The target is a universal stress protein from Legionella.

Target sequence: MKHEHIVVAMDESDCSTLALNEAIKLTQELKAKLHVIHVVDETIFNQVDEYVEFDWLWNAHREFGKKILEKAEDRLRSEKFDFATHLIELKPNEGRLAEKIVTAAQSLRADLLVIGTHGRKGFSRLFLGSVAEKVIRTATMPVLLVREQKT

The starting binder is an 83-residue miniprotein: SSLANGERVAGLSYADVQDILEKGFLDFEEMKRYSYDVLVKNGISEEDAQEIIDAVAAEVDEDMPNASMRFIIALLRALKRRQ

Modelled complex:
Amino acid sequence: MKHEHIVVAMDESDCSTLALNEAIKLTQELKAKLHVIHVVDETIFNQVDEYVEFDWLWNAHREFGKKILEKAEDRLRSEKFDFATHLIELKPNEGRLAEKIVTAAQSLRADLLVIGTHGRKGFSRLFLGSVAEKVIRTATMPVLLVREQKT
Amino acid sequence: SSLANGERVAGLSYADVQDILEKGFLDFEEMKRYSYDVLVKNGISEEDAQEIIDAVAAEVDEDMPNASMRFIIALLRALKRRQ
Repeated sequence: MKHEHIVVAMDESDCSTLALNEAIKLTQELKAKLHVIHVVDETIFNQVDEYVEFDWLWNAHREFGKKILEKAEDRLRSEKFDFATHLIELKPNEGRLAEKIVTAAQSLRADLLVIGTHGRKGFSRLFLGSVAEKVIRTATMPVLLVREQKT
Repeated sequence: SSLANGERVAGLSYADVQDILEKGFLDFEEMKRYSYDVLVKNGISEEDAQEIIDAVAAEVDEDMPNASMRFIIALLRALKRRQ
């Protein structure tokens, strides 16, 4: 198997930070290009009908997503491999978050998709988070699941 | 129209929301505590602020995708219902 493009999906969680660390290691070893994506999910606003401005909340959401990618870029600046970051918007008619992650990875020609197993944390939760589970069901490329290992 | 840059949504400024989200980036418990402080600073009683935060936190599973933003949405809804 040849890994020319590795995609890692980031959110605000510790699990996705661990996923980034693993993706960095693999990118170095395989001499690949690393793509860091974050999906800004517009669909979470579907039932927001009485706020002053949808644009206000959407901009806050986008700005927060930009900060996630900026932290990843800061982490990656010292690395000796090619990388790029991608802020991706999920529109209401584009399916769900997991599907958008997979299609973004496909568009970037990912040979490997790296994701965390959960959103935030949950030491008592050893099963997969809902997004990771859906990604596995729909992915068309190998998926590496990264989990925090604490006992 | 333009973003509500200096405007408040349900009593919270854009800066308040950004600061709350940044705390959530670090730790969901920090986000809840900071949100409580912001509500009290904005004139909500300590008892009411705690009740609001508890109700909003019960609505949002921190393991959900976009948990911090979901918390903000729920918080703004709760505040709007009071005002």

The site is largely helical, with the target's hydrophobic Ile44, Phe45, Trp56, Leu57 and Phe64 accompanied by charged Glu12, Lys67 and Arg120. The binder meets it with helices 1 and 4 and nearby loops.

Each variant makes one substitution in the template, the best binder so far. All structures and binding effects are computed, not measured.

## Variant 1: p.Leu21Trp

When p.Leu21Trp is applied in helix 1, predicted binding stays about the same. Leucine touches the target's Phe64, and the larger indole also reaches Lys67 and Ile68. However, two binder hydrogen bonds to the backbone of target Ala60 disappear, possibly cancelling the gain. Leucine stays.

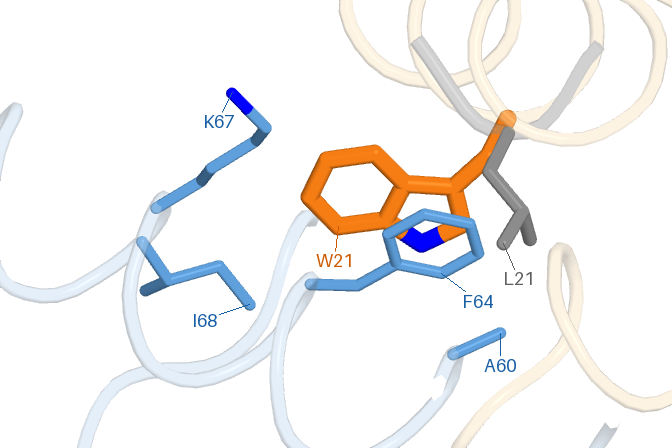
Substitution p.Leu21Trp, old side chain gray and new orange, with target Ala60, Phe64, Lys67 and Ile68 in blue. In every panel, a dashed line is a polar contact in that particular model; a bond that most other predictions lack is treated as absent in the text.

## Variant 2: p.Gln18Asp

For p.Gln18Asp, also in helix 1, the computed consequence is little difference. A hydrogen bond to the backbone of target Ala60 gives way to a salt bridge with target Lys67, apparently an even exchange. The template keeps glutamine.

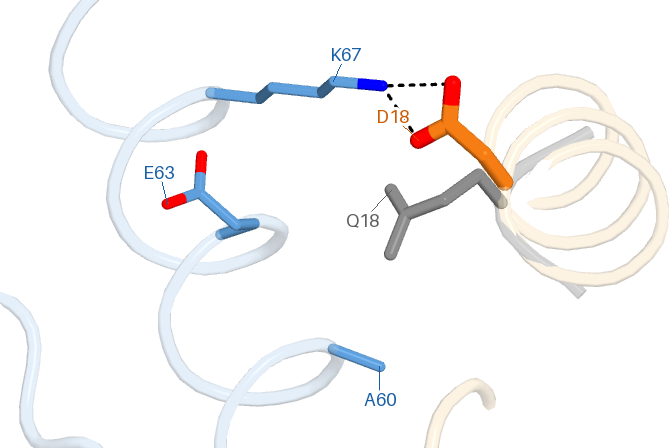
Substitution p.Gln18Asp beside target Ala60, Glu63 and Lys67.

## Variant 3: p.Asn66Tyr

What p.Asn66Tyr produces is much tighter predicted binding. In the loop before helix 4, asparagine rests only against target Ile44. Tyrosine lies against the target's Val39, Asp41, Ile44, His61 and Leu97, and hydrogen-bonds to the backbone of the first two. Its ring probably fills a recess while its hydroxyl anchors to the strand. This variant becomes the template.

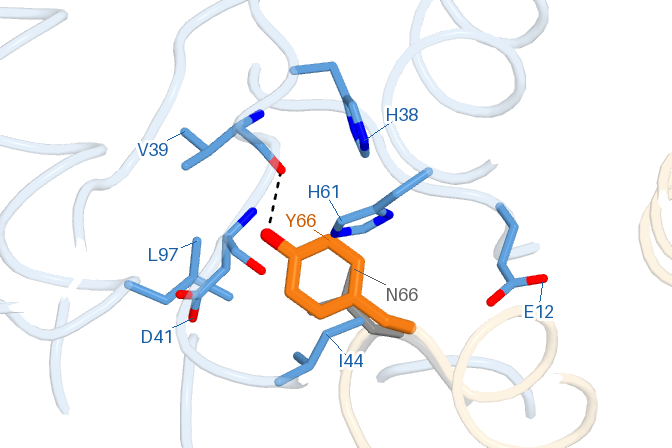
Substitution p.Asn66Tyr among target Val39, Asp41, Ile44, His61 and Leu97.

## Variant 4: p.Ser68Ala

Relative to the template, p.Ser68Ala is predicted to disfavor complex formation strongly. This helix 4 serine hydrogen-bonds to target Glu12 through both backbone and side chain, and touches target Phe64. The alanine variant cannot be placed reliably on the target, so the missing hydroxyl is only a plausible cause. Serine is retained.

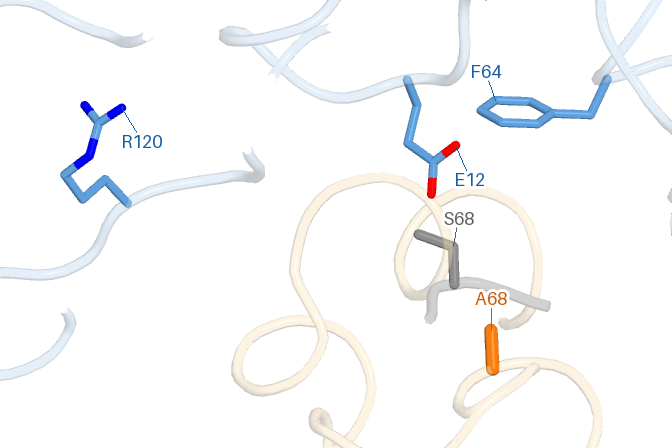
Substitution p.Ser68Ala with target Glu12, Phe64 and Arg120.

## Variant 5: p.Ser2Asn

Incorporating p.Ser2Asn is expected to reduce affinity sharply. Near the binder's amino terminus, serine grazes target Trp56, and asparagine finds no stable partner. Helix 1 loses contacts with target Phe64, Ile68 and Lys71, but the local change does not explain so large an effect. Serine stays.

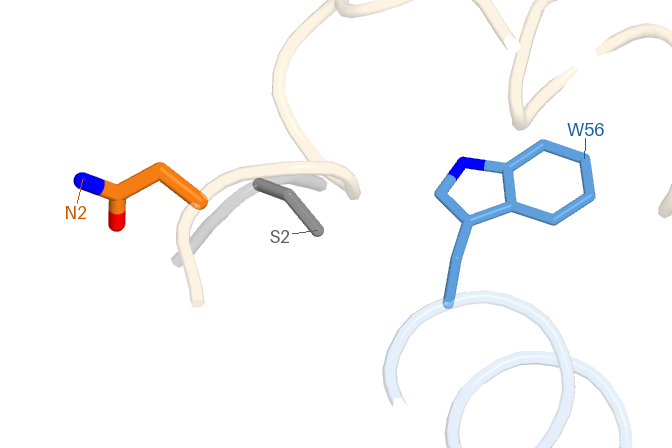
Substitution p.Ser2Asn near target Trp56.

## Variant 6: p.Gln18Met

In modelled binding, the p.Gln18Met variant is improved. In the current template, glutamine only skims the target's Ala60, Glu63 and Lys67, whereas methionine settles against Ala60 and Glu63. A flexible nonpolar chain probably suits the alanine methyl and the glutamate's methylene groups. Methionine is carried forward.

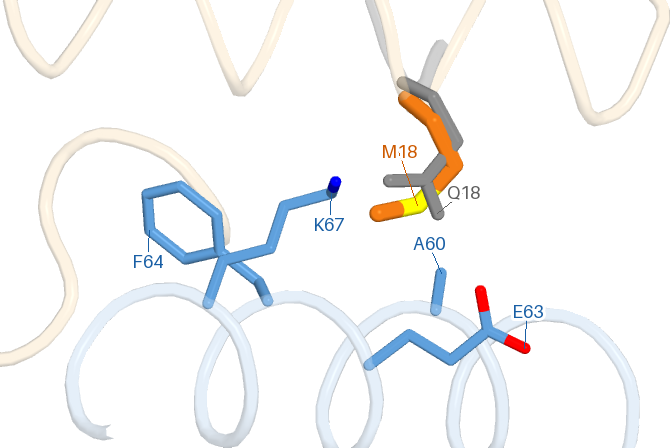
Substitution p.Gln18Met beside target Ala60, Glu63, Phe64 and Lys67.

## Variant 7: p.Leu12Asn

When p.Leu12Asn is applied, binding is predicted to weaken. Both residues, in the loop before helix 1, merely brush target Trp56. Nearby, binder Tyr14 loses its hydrogen bond and packing with target Glu63, suggesting that leucine helps position the helix. The template keeps leucine.

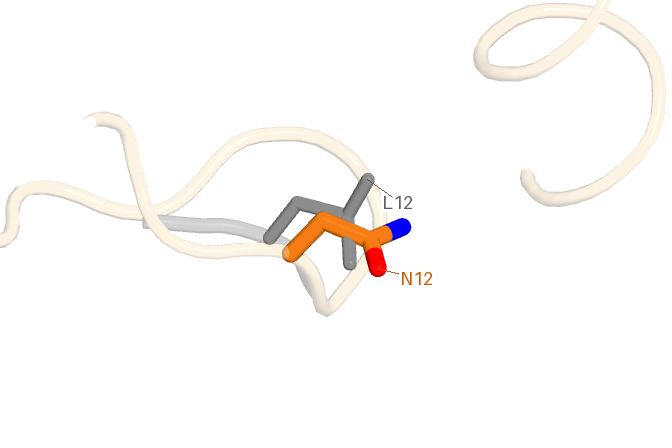
Substitution p.Leu12Asn, with no target residue near enough to draw.

## Variant 8: p.Met18Glu

The computed consequence of p.Met18Glu is a loss of affinity. Methionine's packing against target Ala60 and Glu63 disappears, leaving glutamate in marginal contact with target Trp56. Binder Tyr14 also loses hydrogen bonds. Repulsion from target Glu63 may contribute, but aspartate is tolerated in place of glutamine, so lost packing is the safer inference. Methionine remains.

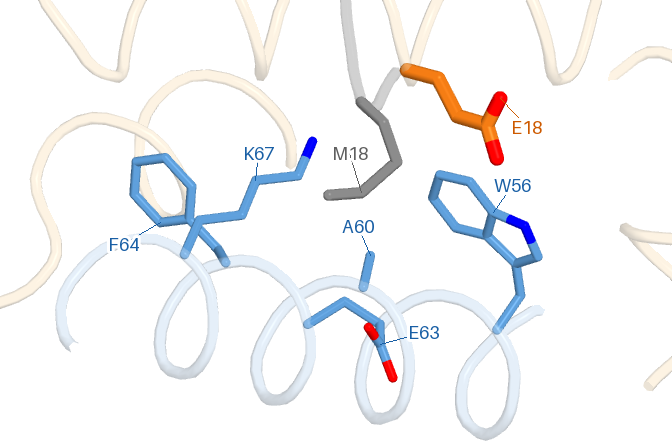
Substitution p.Met18Glu with target Trp56, Ala60, Glu63 and Lys67.

## Variant 9: p.Phe25Leu

What p.Phe25Leu produces in the model is tighter binding. This helix 1 position keeps the target's Phe64, Lys67 and Lys71 as partners and exchanges Ile68 for Glu12. Binder Glu62 also gains contact with target Lys121. The smaller, branched side chain may fit more easily than a rigid ring while remaining hydrophobic. Leucine enters the template.

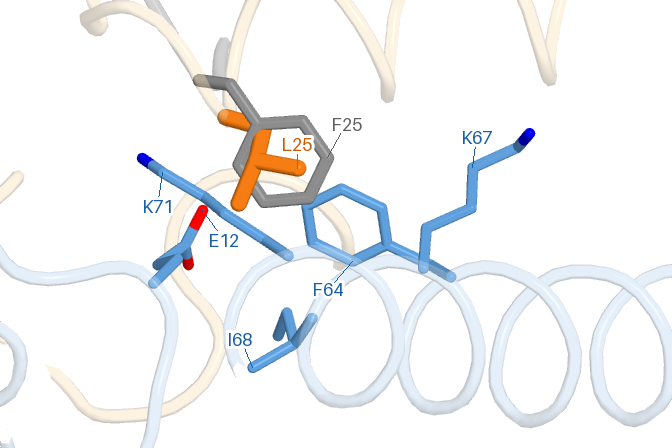
Substitution p.Phe25Leu among target Glu12, Phe64, Lys67, Ile68 and Lys71.

## Variant 10: p.Val9Leu

Relative to the template, p.Val9Leu seems to leave predicted binding unaffected. The loop valine rests on the target's Trp56, and leucine extends to Glu53 and Leu57 as well. Contacts with target Lys67 and Lys121 lapse elsewhere, perhaps offsetting the added reach. Valine stays.

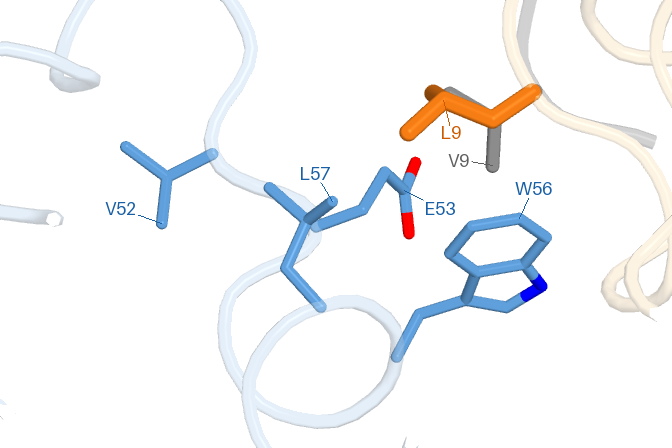
Substitution p.Val9Leu beside target Val52, Glu53, Trp56 and Leu57.

## Variant 11: p.Leu25Gly

Incorporating p.Leu25Gly is expected to reduce affinity. Removing the side chain removes its packing against target Glu12, Phe64, Lys67 and Lys71, and a new backbone hydrogen bond to target Arg120 apparently cannot compensate. Glycine may also loosen the helix. Leucine is retained.

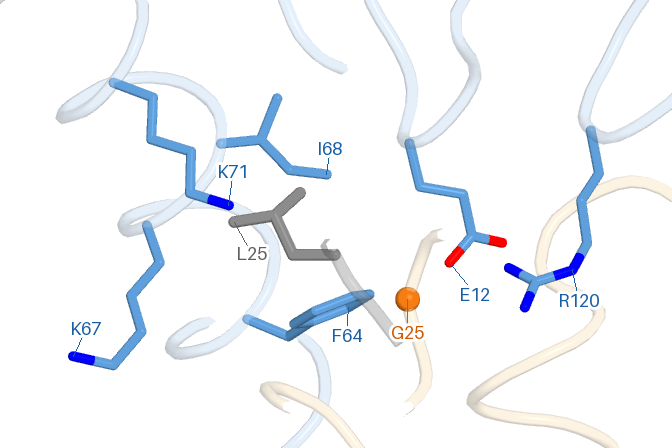
Substitution p.Leu25Gly with target Glu12, Phe64, Lys67, Lys71 and Arg120.

## Variant 12: p.Glu22Gln

In computed binding, the p.Glu22Gln variant is essentially unchanged. Either helix 1 side chain makes only glancing contact with target Phe64 and Lys67, so the charge seems to matter little in this template. Glutamate stays.

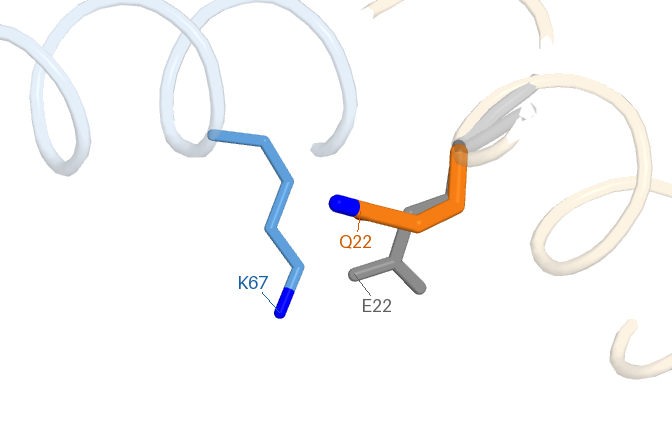
Substitution p.Glu22Gln near target Lys67.

## Variant 13: p.Gly24Tyr

When p.Gly24Tyr is applied in helix 1, modelled binding weakens. Glycine scarcely meets target Glu12, whereas tyrosine presses against it and target Arg120, adding a backbone hydrogen bond to the latter. Binder Leu25 loses contact with target Lys67. Crowding is possible, though the contacts alone do not explain the decline. Glycine remains.

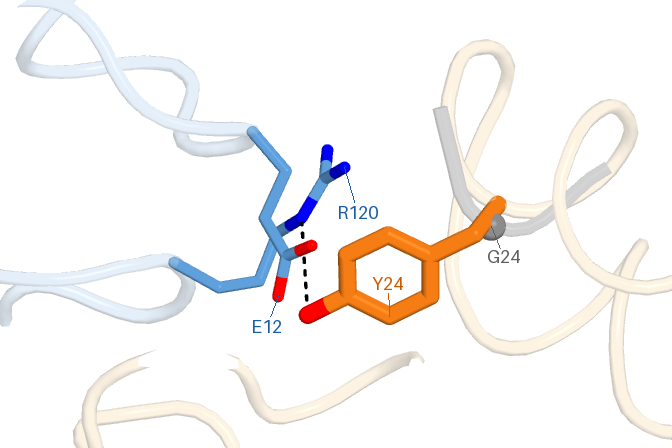
Substitution p.Gly24Tyr beside target Glu12 and Arg120.

## Variant 14: p.Tyr14Lys

For p.Tyr14Lys, the predicted consequence is no appreciable difference. This helix 1 tyrosine covers the target's Trp56, Asn59, Ala60 and Glu63, hydrogen-bonding to the last three. Lysine keeps the tryptophan contact and forms a salt bridge with target Glu53, which may replace the lost network. The template keeps tyrosine.

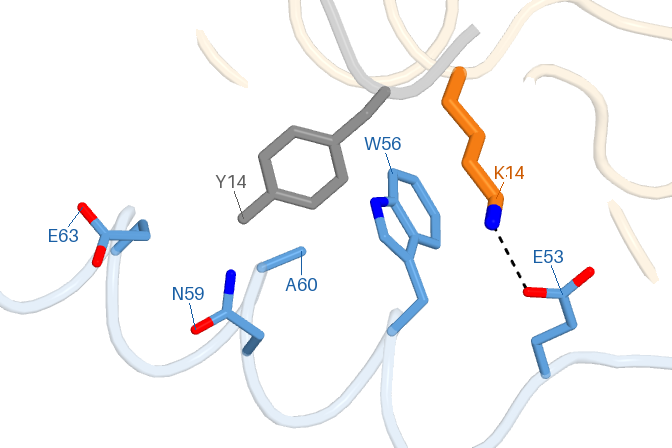
Substitution p.Tyr14Lys among target Glu53, Trp56, Asn59, Ala60 and Glu63.

## Variant 15: p.Gly24Ser

What p.Gly24Ser produces is essentially unaltered predicted binding. In place of glycine's faint contact with target Glu12, serine makes a backbone hydrogen bond to target Arg120, while binder Leu25 releases target Lys67. Tyrosine causes both changes too, which points to bulk as its likely liability. Glycine stays.

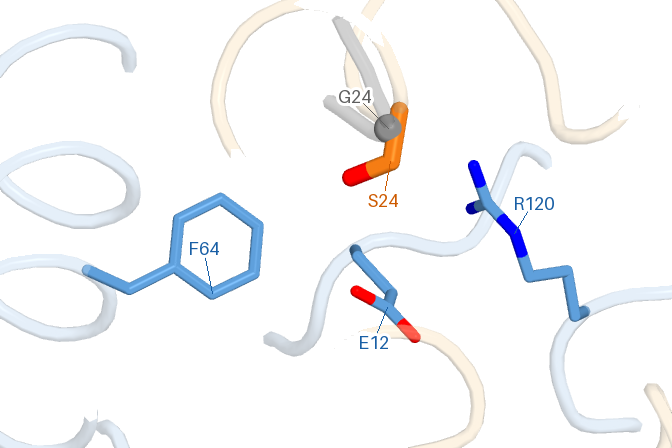
Substitution p.Gly24Ser with target Glu12, Phe64 and Arg120.

## Variant 16: p.Leu76Ile

Relative to the template, p.Leu76Ile leaves modelled complex formation much the same. Both isomers lie on helix 4 in light contact with target Trp56 and Leu57, probably too loosely for their branching to matter. Binder Lys80 gains a salt bridge to target Glu53 without evident benefit. Leucine remains.

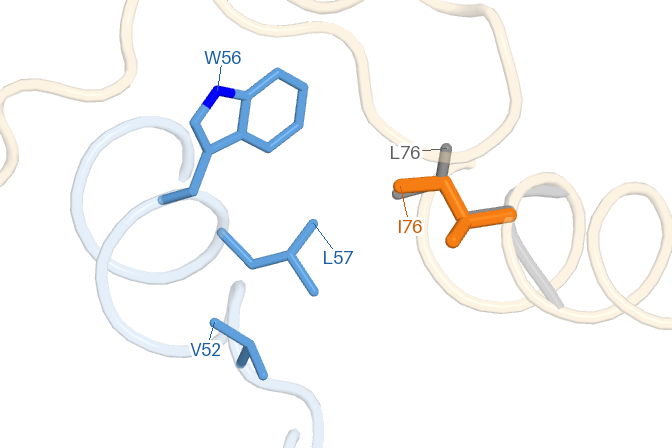
Substitution p.Leu76Ile near target Val52, Trp56 and Leu57.

## Variant 17: p.Tyr66Thr

Incorporating p.Tyr66Thr is expected to reduce affinity. The hydrogen bonds to the backbone of target Val39 and Asp41 vanish, and firm packing dwindles to slight contact. Threonine has a hydroxyl but, like asparagine, seems too short to fill the recess. Tyrosine is retained.

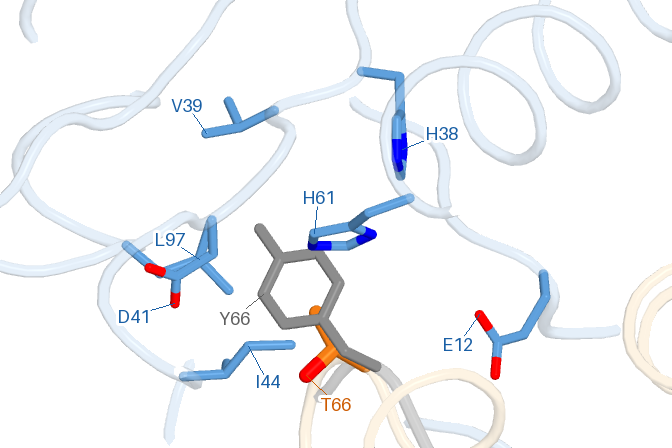
Substitution p.Tyr66Thr among target Val39, Asp41, Ile44, His61 and Leu97.

## The resulting binder

The best design combines p.Asn66Tyr, p.Gln18Met and p.Phe25Leu. Its interface is modelled with confidence, and its predicted binding is far better than that of the starting binder.

Final sequence: SSLANGERVAGLSYADVMDILEKGLLDFEEMKRYSYDVLVKNGISEEDAQEIIDAVAAEVDEDMPYASMRFIIALLRALKRRQ

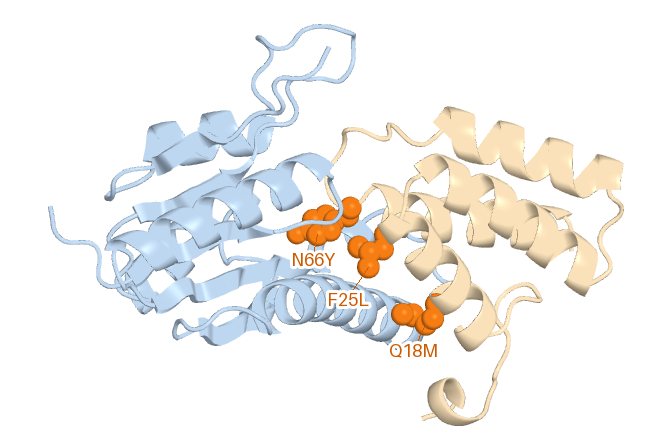
The final complex, target pale blue and binder pale orange, with the substituted side chains as orange spheres.

## What the target asks of a binder

The predictions favor, above all, tyrosine at binder position 66, reaching the backbone of target Val39 and Asp41, and serine at 68, bonding to target Glu12. Along helix 1 they favor medium-sized nonpolar side chains: methionine at 18 and leucine at 25. Binder Met69 and Ile73 cover target Ile44 and Phe45, although alternatives there are untested. Around target Trp56, binder position 9 accepts valine or leucine, and position 14 tyrosine or lysine.

The predictions disfavor short side chains at binder position 66, alanine at 68, glutamate at 18, glycine at 25 and a bulky ring at 24. They also disfavor asparagine in place of binder Ser2 or Leu12, so a residue with little direct contact is not necessarily free to change.